User: The target is an Enterobacteriaceae fimbrial protein: MNFGKIPVADFSTTQGTAAAGHKVTKTVQVKCTGMLDENIVYSTFNADPVDSSANMMKVLGNDDVGIMIYDKWDRMVKVTGGKMDMDMGVNNGGAETNSLTFSAAPASATGARPQPGTFEAYATITLEITN
The starting binder is a nanobody, numbered sequentially: QVQLQESGGGLVQAGDSLRLSCAASGRTSYIYLLGWFRQAPGKEREFVAGIRRIDDDTHYADFVKGRFTISRDNVKNTVYLQMNSLKPEDTAVYYCAAARSTPPYLLPGDFDYWGQGTQVTVSS

Predicted starting complex, target first:
């Protein structure tokens, strides 16, 4: 996932407000085989949170930048174990496909506009099966 | 491809309790929300309660006011509605419903599968 270049002026001085025009949506395709009819697949999002908010990821390289995560309904997802539904599709060959759609957006972690520079962050998305 | 079968409806007195059950069968692999709607004569179908399968997060309509409790048994793939302190205005057909997502608004159109309904009648 790559935000590209983000003008500093696009960051809000409101903590957690997504930088205007910089939300990136990703859809990941997953193929599941051998599931029982009653099994359900879901995803769990984990990352290192900003100290003041479980809804924002820390980034490397800038203490004033965080990353917000949103589900396909634009609801905030906790970055400390937030769970997301998967979508089920069936292709023309009858094979089931799962997809996960989520969005990420940079935001001020502190209410300050960040100094220029690069930043990066890491998260784990775990696919899990339950009943 | 998913079947929902309600049971437990009936005629009770005001103040009584009743437990509804809904068994889900077929391919339930992507059913993320199970719940209950109700429809009184001449009224639109309205949300009662729902439970998210992946974390058991529960949702209740405001009129429930703690009188009803939704729960599920994942071994039996069954959802329950425990209805306490029943009032005549709770008289309705109660429908089990299932959704392939957890939508932000719990409207009938957001649910993909429906049971046939079970009548609950509360006499004064």
């Amino acid at each position: 996932m790559n935000f590209g270049k983000i003008p500093v002026a696009d960051f809000s001085t409101t903590q957690g407000t997504a930088a205007a025009g910089h939300k990136v949506t990703k859809t990941v395709q997953v193929k599941c085989t051998g599931m029982l009819d009653e099994n359900i697949v879901y995803s769990t999002f984990n990352a290192d949170p900003v100290d003041s908010s479980a809804n924002m990821m820390k980034v490397l390289g800038n203490d004033d930048v965080g990353i917000m995560i949103y589900d396909k309904w634009d609801r905030m997802v906790k970055v400390t174990g937030g769970k997301m539904d998967m979508d089920m599709g069936v292709n023309n060959g009858g094979a089931e496909t799962n997809s996960l759609t989520f969005s990420a957006a940079p935001a001020s972690a502190t209410g300050a506009r960040p100094q220029p520079g690069t930043f990066e962050a890491y998260a784990t998305i775990t696919l899990e099966i339950t009943n | 491809q998913v079947q929902l079968q309600e049971s437990g409806g009936g005629l009770v007195q005001a103040g009584d309790s009743l437990r509804l059950s809904c068994a889900a069968s077929g391919r339930t692999s992507y059913i993320y929300l199970l719940g209950w709607f109700r429809q009184a004569p001449g009224k639109e179908r309205e949300f009662v309660a729902g439970i998210r399968r992946i974390d058991d997060d529960t949702h209740y309509a405001d009129f429930v006011k703690g009188r009803f409790t939704i729960s599920r048994d994942n071994v039996k793939n069954t959802v329950y509605l425990q209805m306490n302190s029943l009032k005549p205005e709770d008289t309705a057909v109660y429908y089990c419903a299932a959704a392939r997502s957890t939508p932000p608004y719990l409207l009938p159109g957001d649910f993909d599968y429906w049971g046939q309904g079970t009548q609950v009648t509360v006499s004064s």

Model: All structures and binding outcomes here are computer predictions, not measurements.

User: Is predicted binding preserved, improved or reduced after the binder mutations Arg53Lys and Thr102Ser?

Model: Greatly reduced. Binder Arg53 lies against target Ile40 and hydrogen-bonds to the target's Glu38 backbone, while binder Thr102 bonds to target Arg75 and Asp85. Both swaps are conservative, yet the mutant has no reliable placement, so contacts cannot explain the drop.

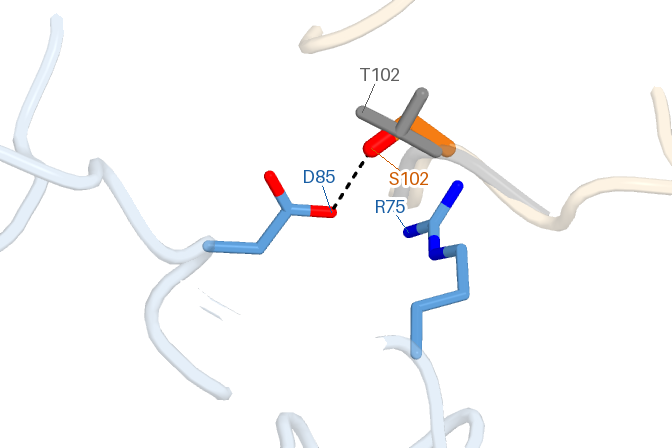
Thr102Ser near target Arg75 and Asp85, with the old side chain gray, the new one orange and target residues blue. Each close-up shows one of several predicted models, with close polar atoms joined by dashes; a bond that most other predictions lack is treated as absent in the text.

User: Tyr30Arg with Asp57Glu: keep or toss?

Model: Toss; modelled binding worsens. In CDR1, Arg30 keeps Tyr30's contact with target Met88 but trades target Asn98 for a salt bridge to Glu96. Binder Thr28 and Ser29 lose hydrogen bonds to the target backbone, perhaps outweighing that gain. Position 57 makes no lasting contact either way.

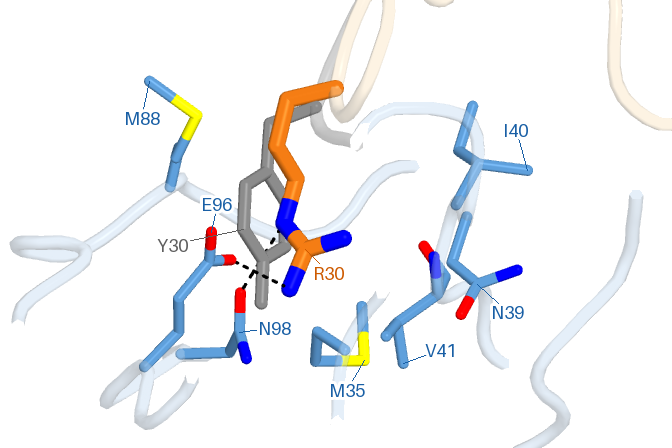
Tyr30Arg near target Met88, Glu96 and Asn98.

User: Does Tyr30Arg with Arg53Lys hurt predicted binding?

Model: Yes, badly. The pose becomes uncertain, leaving no dependable replacement for the contacts with target Met88, Asn98, Glu38 and Ile40. Both mutants carrying Lys53 have fared poorly, but neither isolates it.

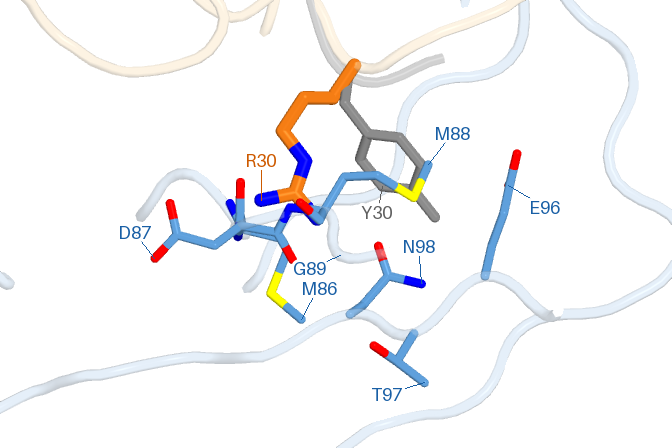
Tyr30Arg, overlaid on the earlier pose, near target Met88 and Glu96.

User: How do Tyr30Gly and Ile54Ser alter the interaction?

Model: It is predicted to diminish. Binder Ile54, in CDR2, rests against target Ile40, Tyr42 and Lys83. Serine offers little nonpolar surface there, and glycine removes the ring that meets target Met88. Lost packing is plausible, though the mutant's position is unresolved.

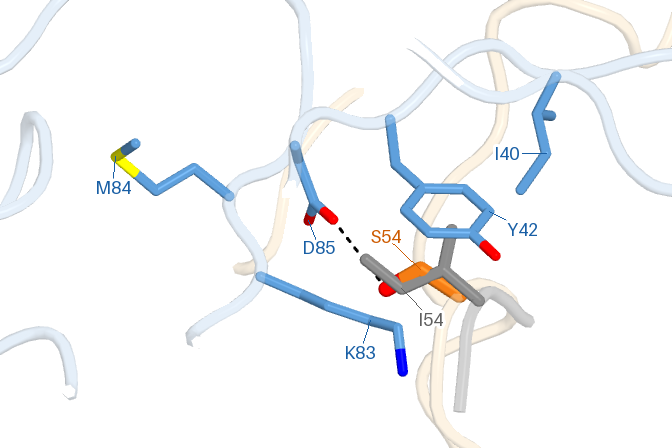
Ile54Ser near target Ile40, Tyr42 and Lys83.

User: Is binding preserved, improved or reduced following Tyr32Gln and Ile54Leu?

Model: Sharply reduced, in the prediction. Binder Tyr32 nestles among target Ile40, Val41, Asp85 and Met86, hydrogen-bonding to the Val41 and Met86 backbones. Glutamine lacks its ring and reach, while leucine reshapes position 54. Without a trustworthy pose, either could be responsible.

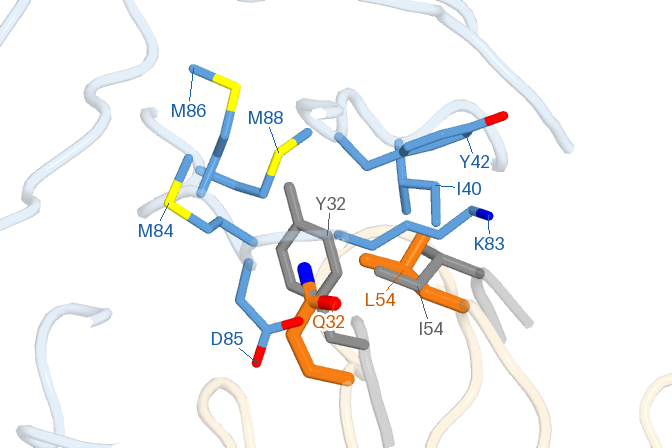
Ile54Leu and Tyr32Gln near target Ile40, Tyr42 and Met86.

User: Ser29Tyr with Ile54Asp: keep or toss?

Model: Toss; expected binding falls. Binder Ser29 hydrogen-bonds to the backbone of target Leu36, Asp37 and Asn39, where tyrosine may be too bulky. Aspartate brings charge to a largely nonpolar contact. Both reasons are guesses, since the mutant finds no clear pose.

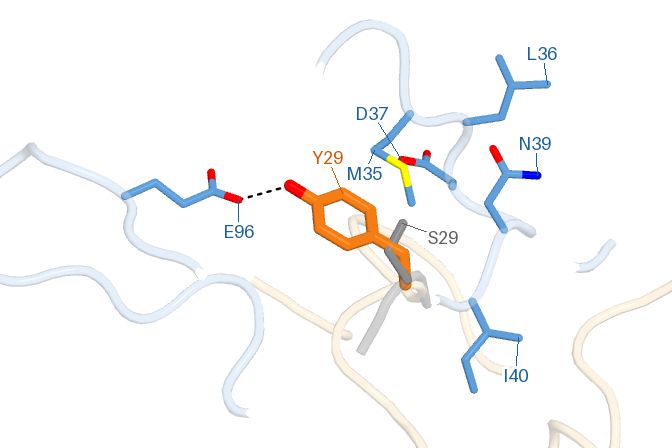
Ser29Tyr near target Leu36, Asp37 and Asn39.

User: Do Ile31Val and Tyr105Asp hurt binding?

Model: No, predicted binding is essentially unchanged. Binder position 31 only grazes target Ile40 with either residue, and 105 stays unengaged. Binder Tyr30 lets go of target Asn98 at no apparent cost. The starting sequence remains the working design.

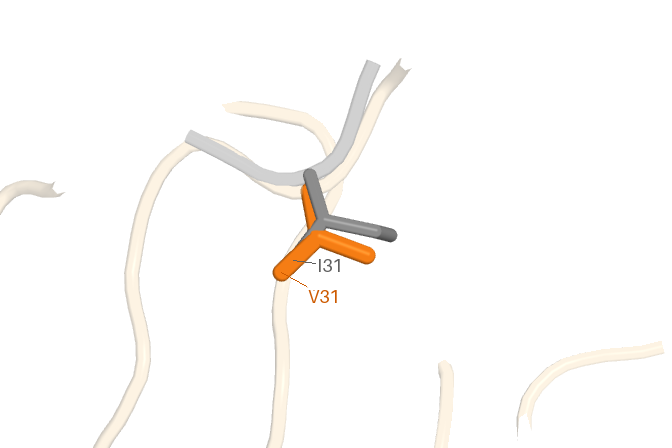
Ile31Val, with no target residue close enough to draw.

User: What do Ile31Leu and Arg52Ser do to the interaction?

Model: They diminish it in the model. Binder Arg52 forms a salt bridge with target Asp85 and bonds to the Lys83 backbone; short, neutral serine does neither. Binder Thr102 also loses its side-chain bond to target Asp85. Leu31 gives up only a glancing contact, so Arg52Ser is the likelier cause.

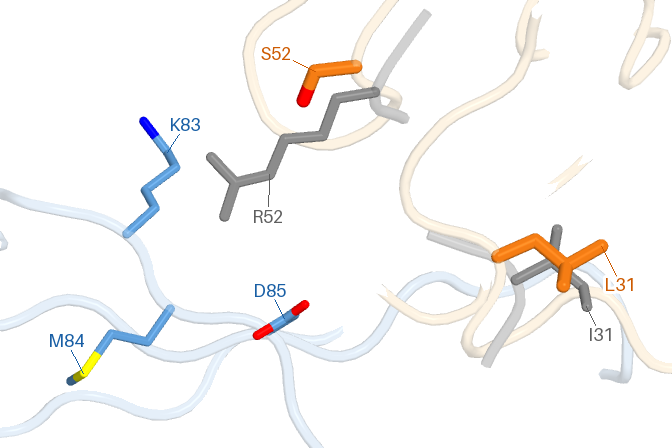
Arg52Ser and Ile31Leu, with target Lys83, Met84 and Asp85.

User: Is predicted binding preserved, improved or reduced with Arg53Val and Ile54Phe?

Model: Heavily reduced. Valine has no side-chain donor for the target's Glu38 backbone, and phenylalanine may crowd target Ile40 and Tyr42. The mutant cannot be placed well enough to check either idea.

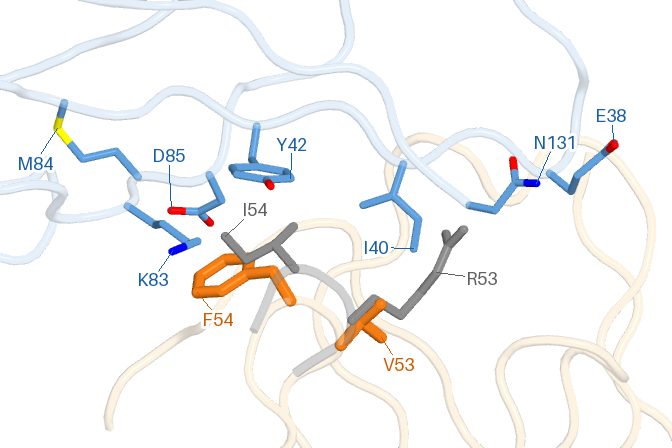
Ile54Phe and Arg53Val near target Glu38, Ile40 and Tyr42.

User: Tyr32Gln with Thr102Ser: keep or toss?

Model: Toss; computed binding is far worse, and the pose is doubtful. Both original residues contact target Asp85. Serine retains threonine's hydroxyl, whereas glutamine discards tyrosine's ring, making position 32 the stronger suspect.

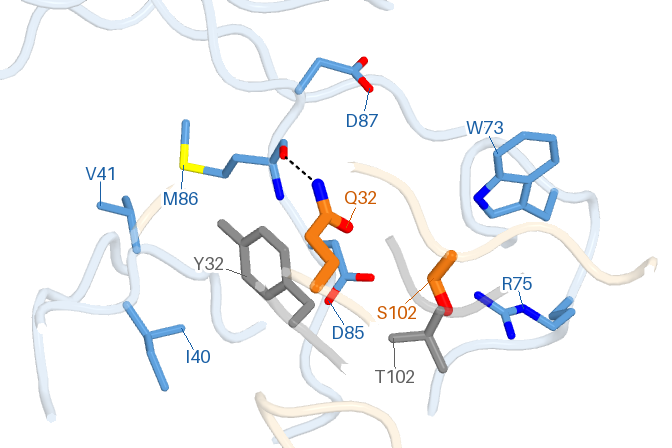
Tyr32Gln and Thr102Ser near target Val41, Arg75 and Asp85.

User: Do Ile54Asp and Pro104Tyr hurt binding?

Model: Yes, severely, the prediction says. Binder Pro104, in CDR3, leans on target Trp73. Replacing it may loosen the loop, while aspartate again removes nonpolar bulk at 54. No credible pose shows which matters.

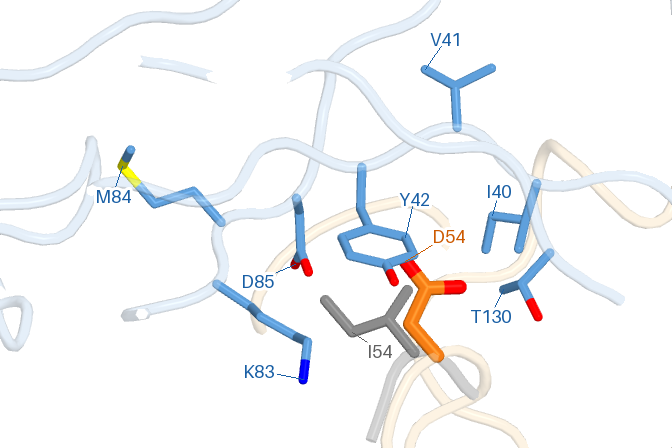
Ile54Asp, overlaid on the earlier pose, near target Ile40, Tyr42 and Lys83.

User: How do Tyr32Leu and Arg53Lys alter the interaction?

Model: It is expected to diminish greatly. Leucine is nonpolar but cannot supply tyrosine's hydrogen bonds to target Val41 and Met86. Lysine changes the other contact with target Ile40, and the uncertain pose leaves their effects inseparable.

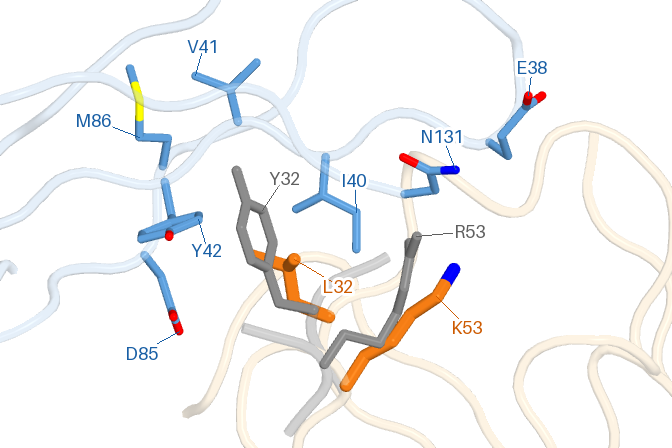
Tyr32Leu and Arg53Lys near target Ile40, Val41 and Met86.

User: Is predicted binding preserved, improved or reduced following Tyr30Arg and Ile31Trp?

Model: Improved, and this becomes the working design. Arg30 meets target Glu38 and Met88, bonds to the Asn39 backbone and forms a salt bridge with Glu96, which binder Arg27 relinquishes. Binder Thr28 releases target Asp37, binder Tyr32 gains target Met88, and binder Arg53 now bonds to the target's Asn131 backbone. Trp31 merely brushes target Ile40, but since Arg30 fared worse with other partners, it may help indirectly by repositioning the loop.

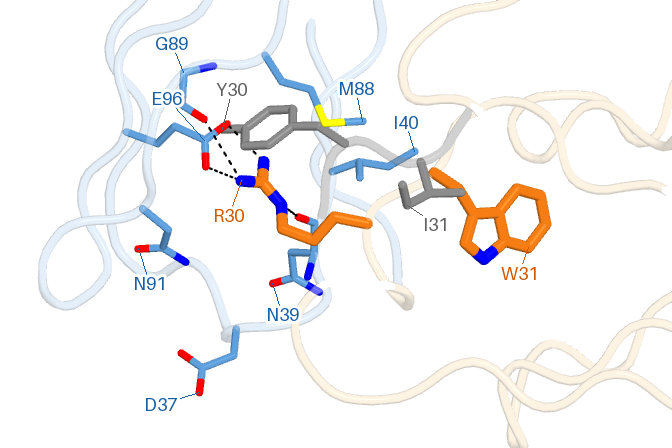
Tyr30Arg and Ile31Trp, with the old binder overlaid on the new pose, near target Asn39, Met88 and Glu96.

User: Arg53His with Pro104Tyr: keep or toss?

Model: Toss; predicted binding drops steeply. His53 retains the contacts with target Ile40 and Asn131, and Tyr104 keeps target Trp73 while adding Arg75. The contacts do not explain this loss.

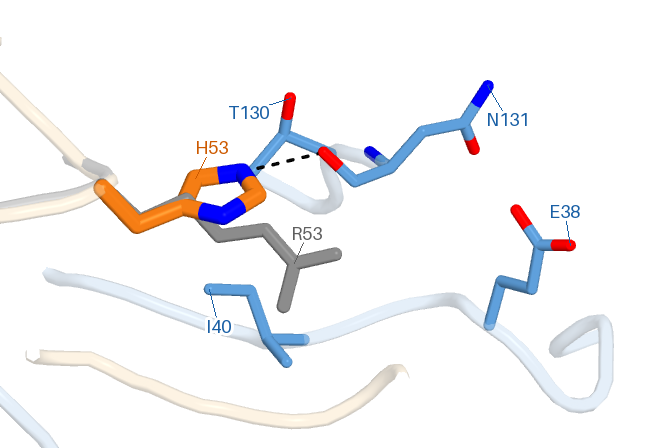
Arg53His near target Ile40 and Asn131.

User: Do Thr102Ser and Leu106Phe hurt binding?

Model: No, they are predicted to help, and both join the working design. Ser102 keeps threonine's bonds to target Arg75 and Asp85 and adds a side-chain hydrogen bond to Arg75, perhaps because its hydroxyl turns more freely. Position 106 has no stable contact before or after, though an indirect contribution remains possible.

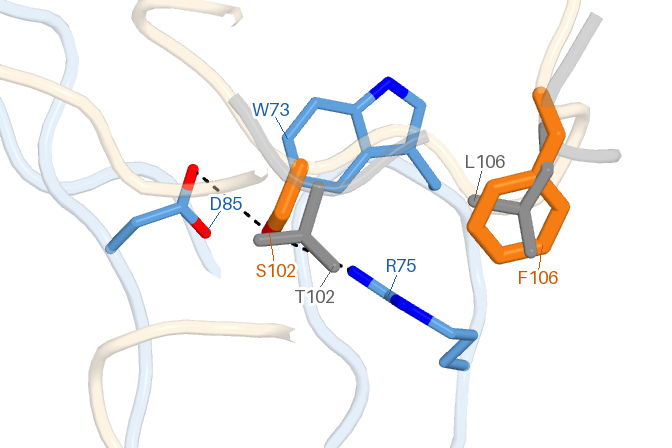
Thr102Ser and Leu106Phe, with target Trp73, Arg75 and Asp85.

User: What do Arg53Lys and Tyr105Trp do to the interaction?

Model: They enhance it in the model, and both carry forward. Lys53 preserves the Ile40 contact and Asn131 backbone bond on the target, and now also lies against Asn131. Larger Trp105 settles against target Trp73, which tyrosine only skimmed, while binder Arg30 leaves target Asp37. Either mutation could supply the gain, and Lys53's earlier poor showings suggest that context matters.

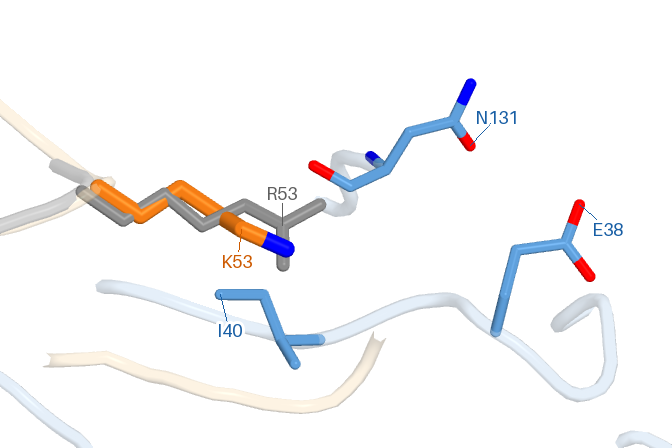
Arg53Lys near target Glu38, Ile40 and Asn131.

User: Is predicted binding preserved, improved or reduced after Ser29Leu and Tyr32Phe?

Model: Drastically reduced. Binder Ser29 now sits against target Glu38, where leucine may fit poorly, and phenylalanine lacks the hydroxyl that bonds to target Val41 and Met86. No dependable pose emerges to separate them.

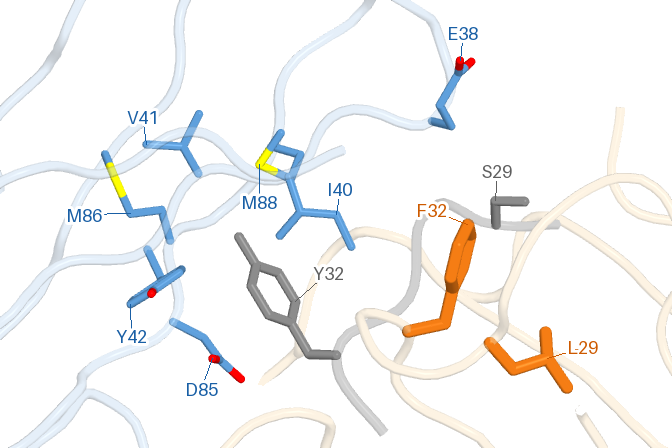
Tyr32Phe and Ser29Leu near target Glu38, Val41 and Met86.

User: Tyr32Phe with Pro103Met: keep or toss?

Model: Toss; modelled binding worsens. Phe32 still fits against target Ile40, Asp85 and Met88 but loses the bonds to Val41 and Met86. Met103 keeps proline's contact with target Trp73. Binder Arg30 trades target Ile40 for Asp37, and binder Arg100 gains a bond to the target's Met88 backbone. The missing hydroxyl is the likeliest cost, though Met103 may contribute.

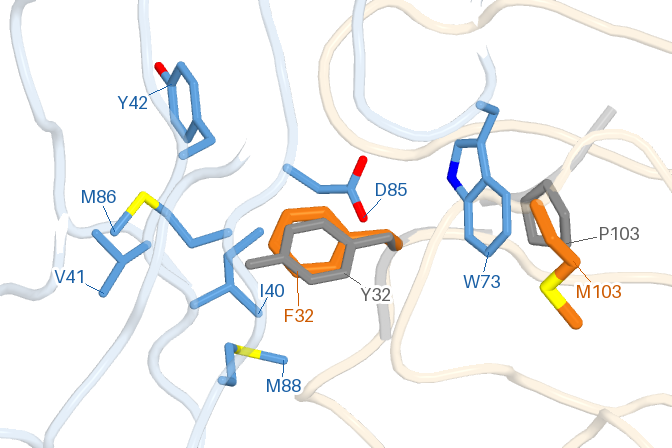
Tyr32Phe and Pro103Met near target Val41, Trp73 and Met86.

User: Which design is best overall?

Model: The one carrying Tyr30Arg, Ile31Trp, Arg53Lys, Thr102Ser, Tyr105Trp and Leu106Phe, with a confidently modelled interface and far better predicted binding than the start: QVQLQESGGGLVQAGDSLRLSCAASGRTSRWYLLGWFRQAPGKEREFVAGIRKIDDDTHYADFVKGRFTISRDNVKNTVYLQMNSLKPEDTAVYYCAAARSSPPWFLPGDFDYWGQGTQVTVSS

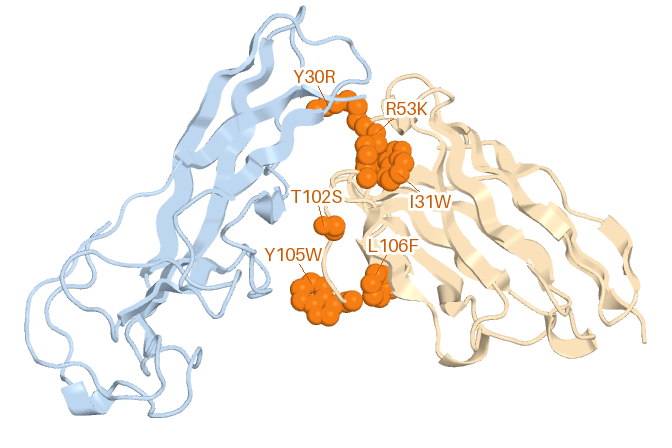
The final complex, with the target pale blue, the binder pale orange and changed side chains as orange spheres.

User: What does this target want from a binder?

Model: The predictions favor tyrosine at binder position 32, its ring against target Ile40 and Met88 and its hydroxyl reaching the Val41 and Met86 backbones. They favor arginines at 30, alongside Trp31, and at 52, pairing with target Glu96 and Asp85 respectively. Binder position 53 suits a long, basic side chain near target Ile40 and Asn131, and 54 suits isoleucine against target Tyr42 and Lys83. In CDR3, a small hydroxyl at 102 serves target Arg75 and Asp85, while Pro103, Pro104 and Trp105 cover target Trp73.

They disfavor replacing Tyr32, Arg52, Ile54 or those prolines, or enlarging Ser29. Because every mutation came paired, these preferences are inferences, and even conservative swaps appear to depend on the surrounding design.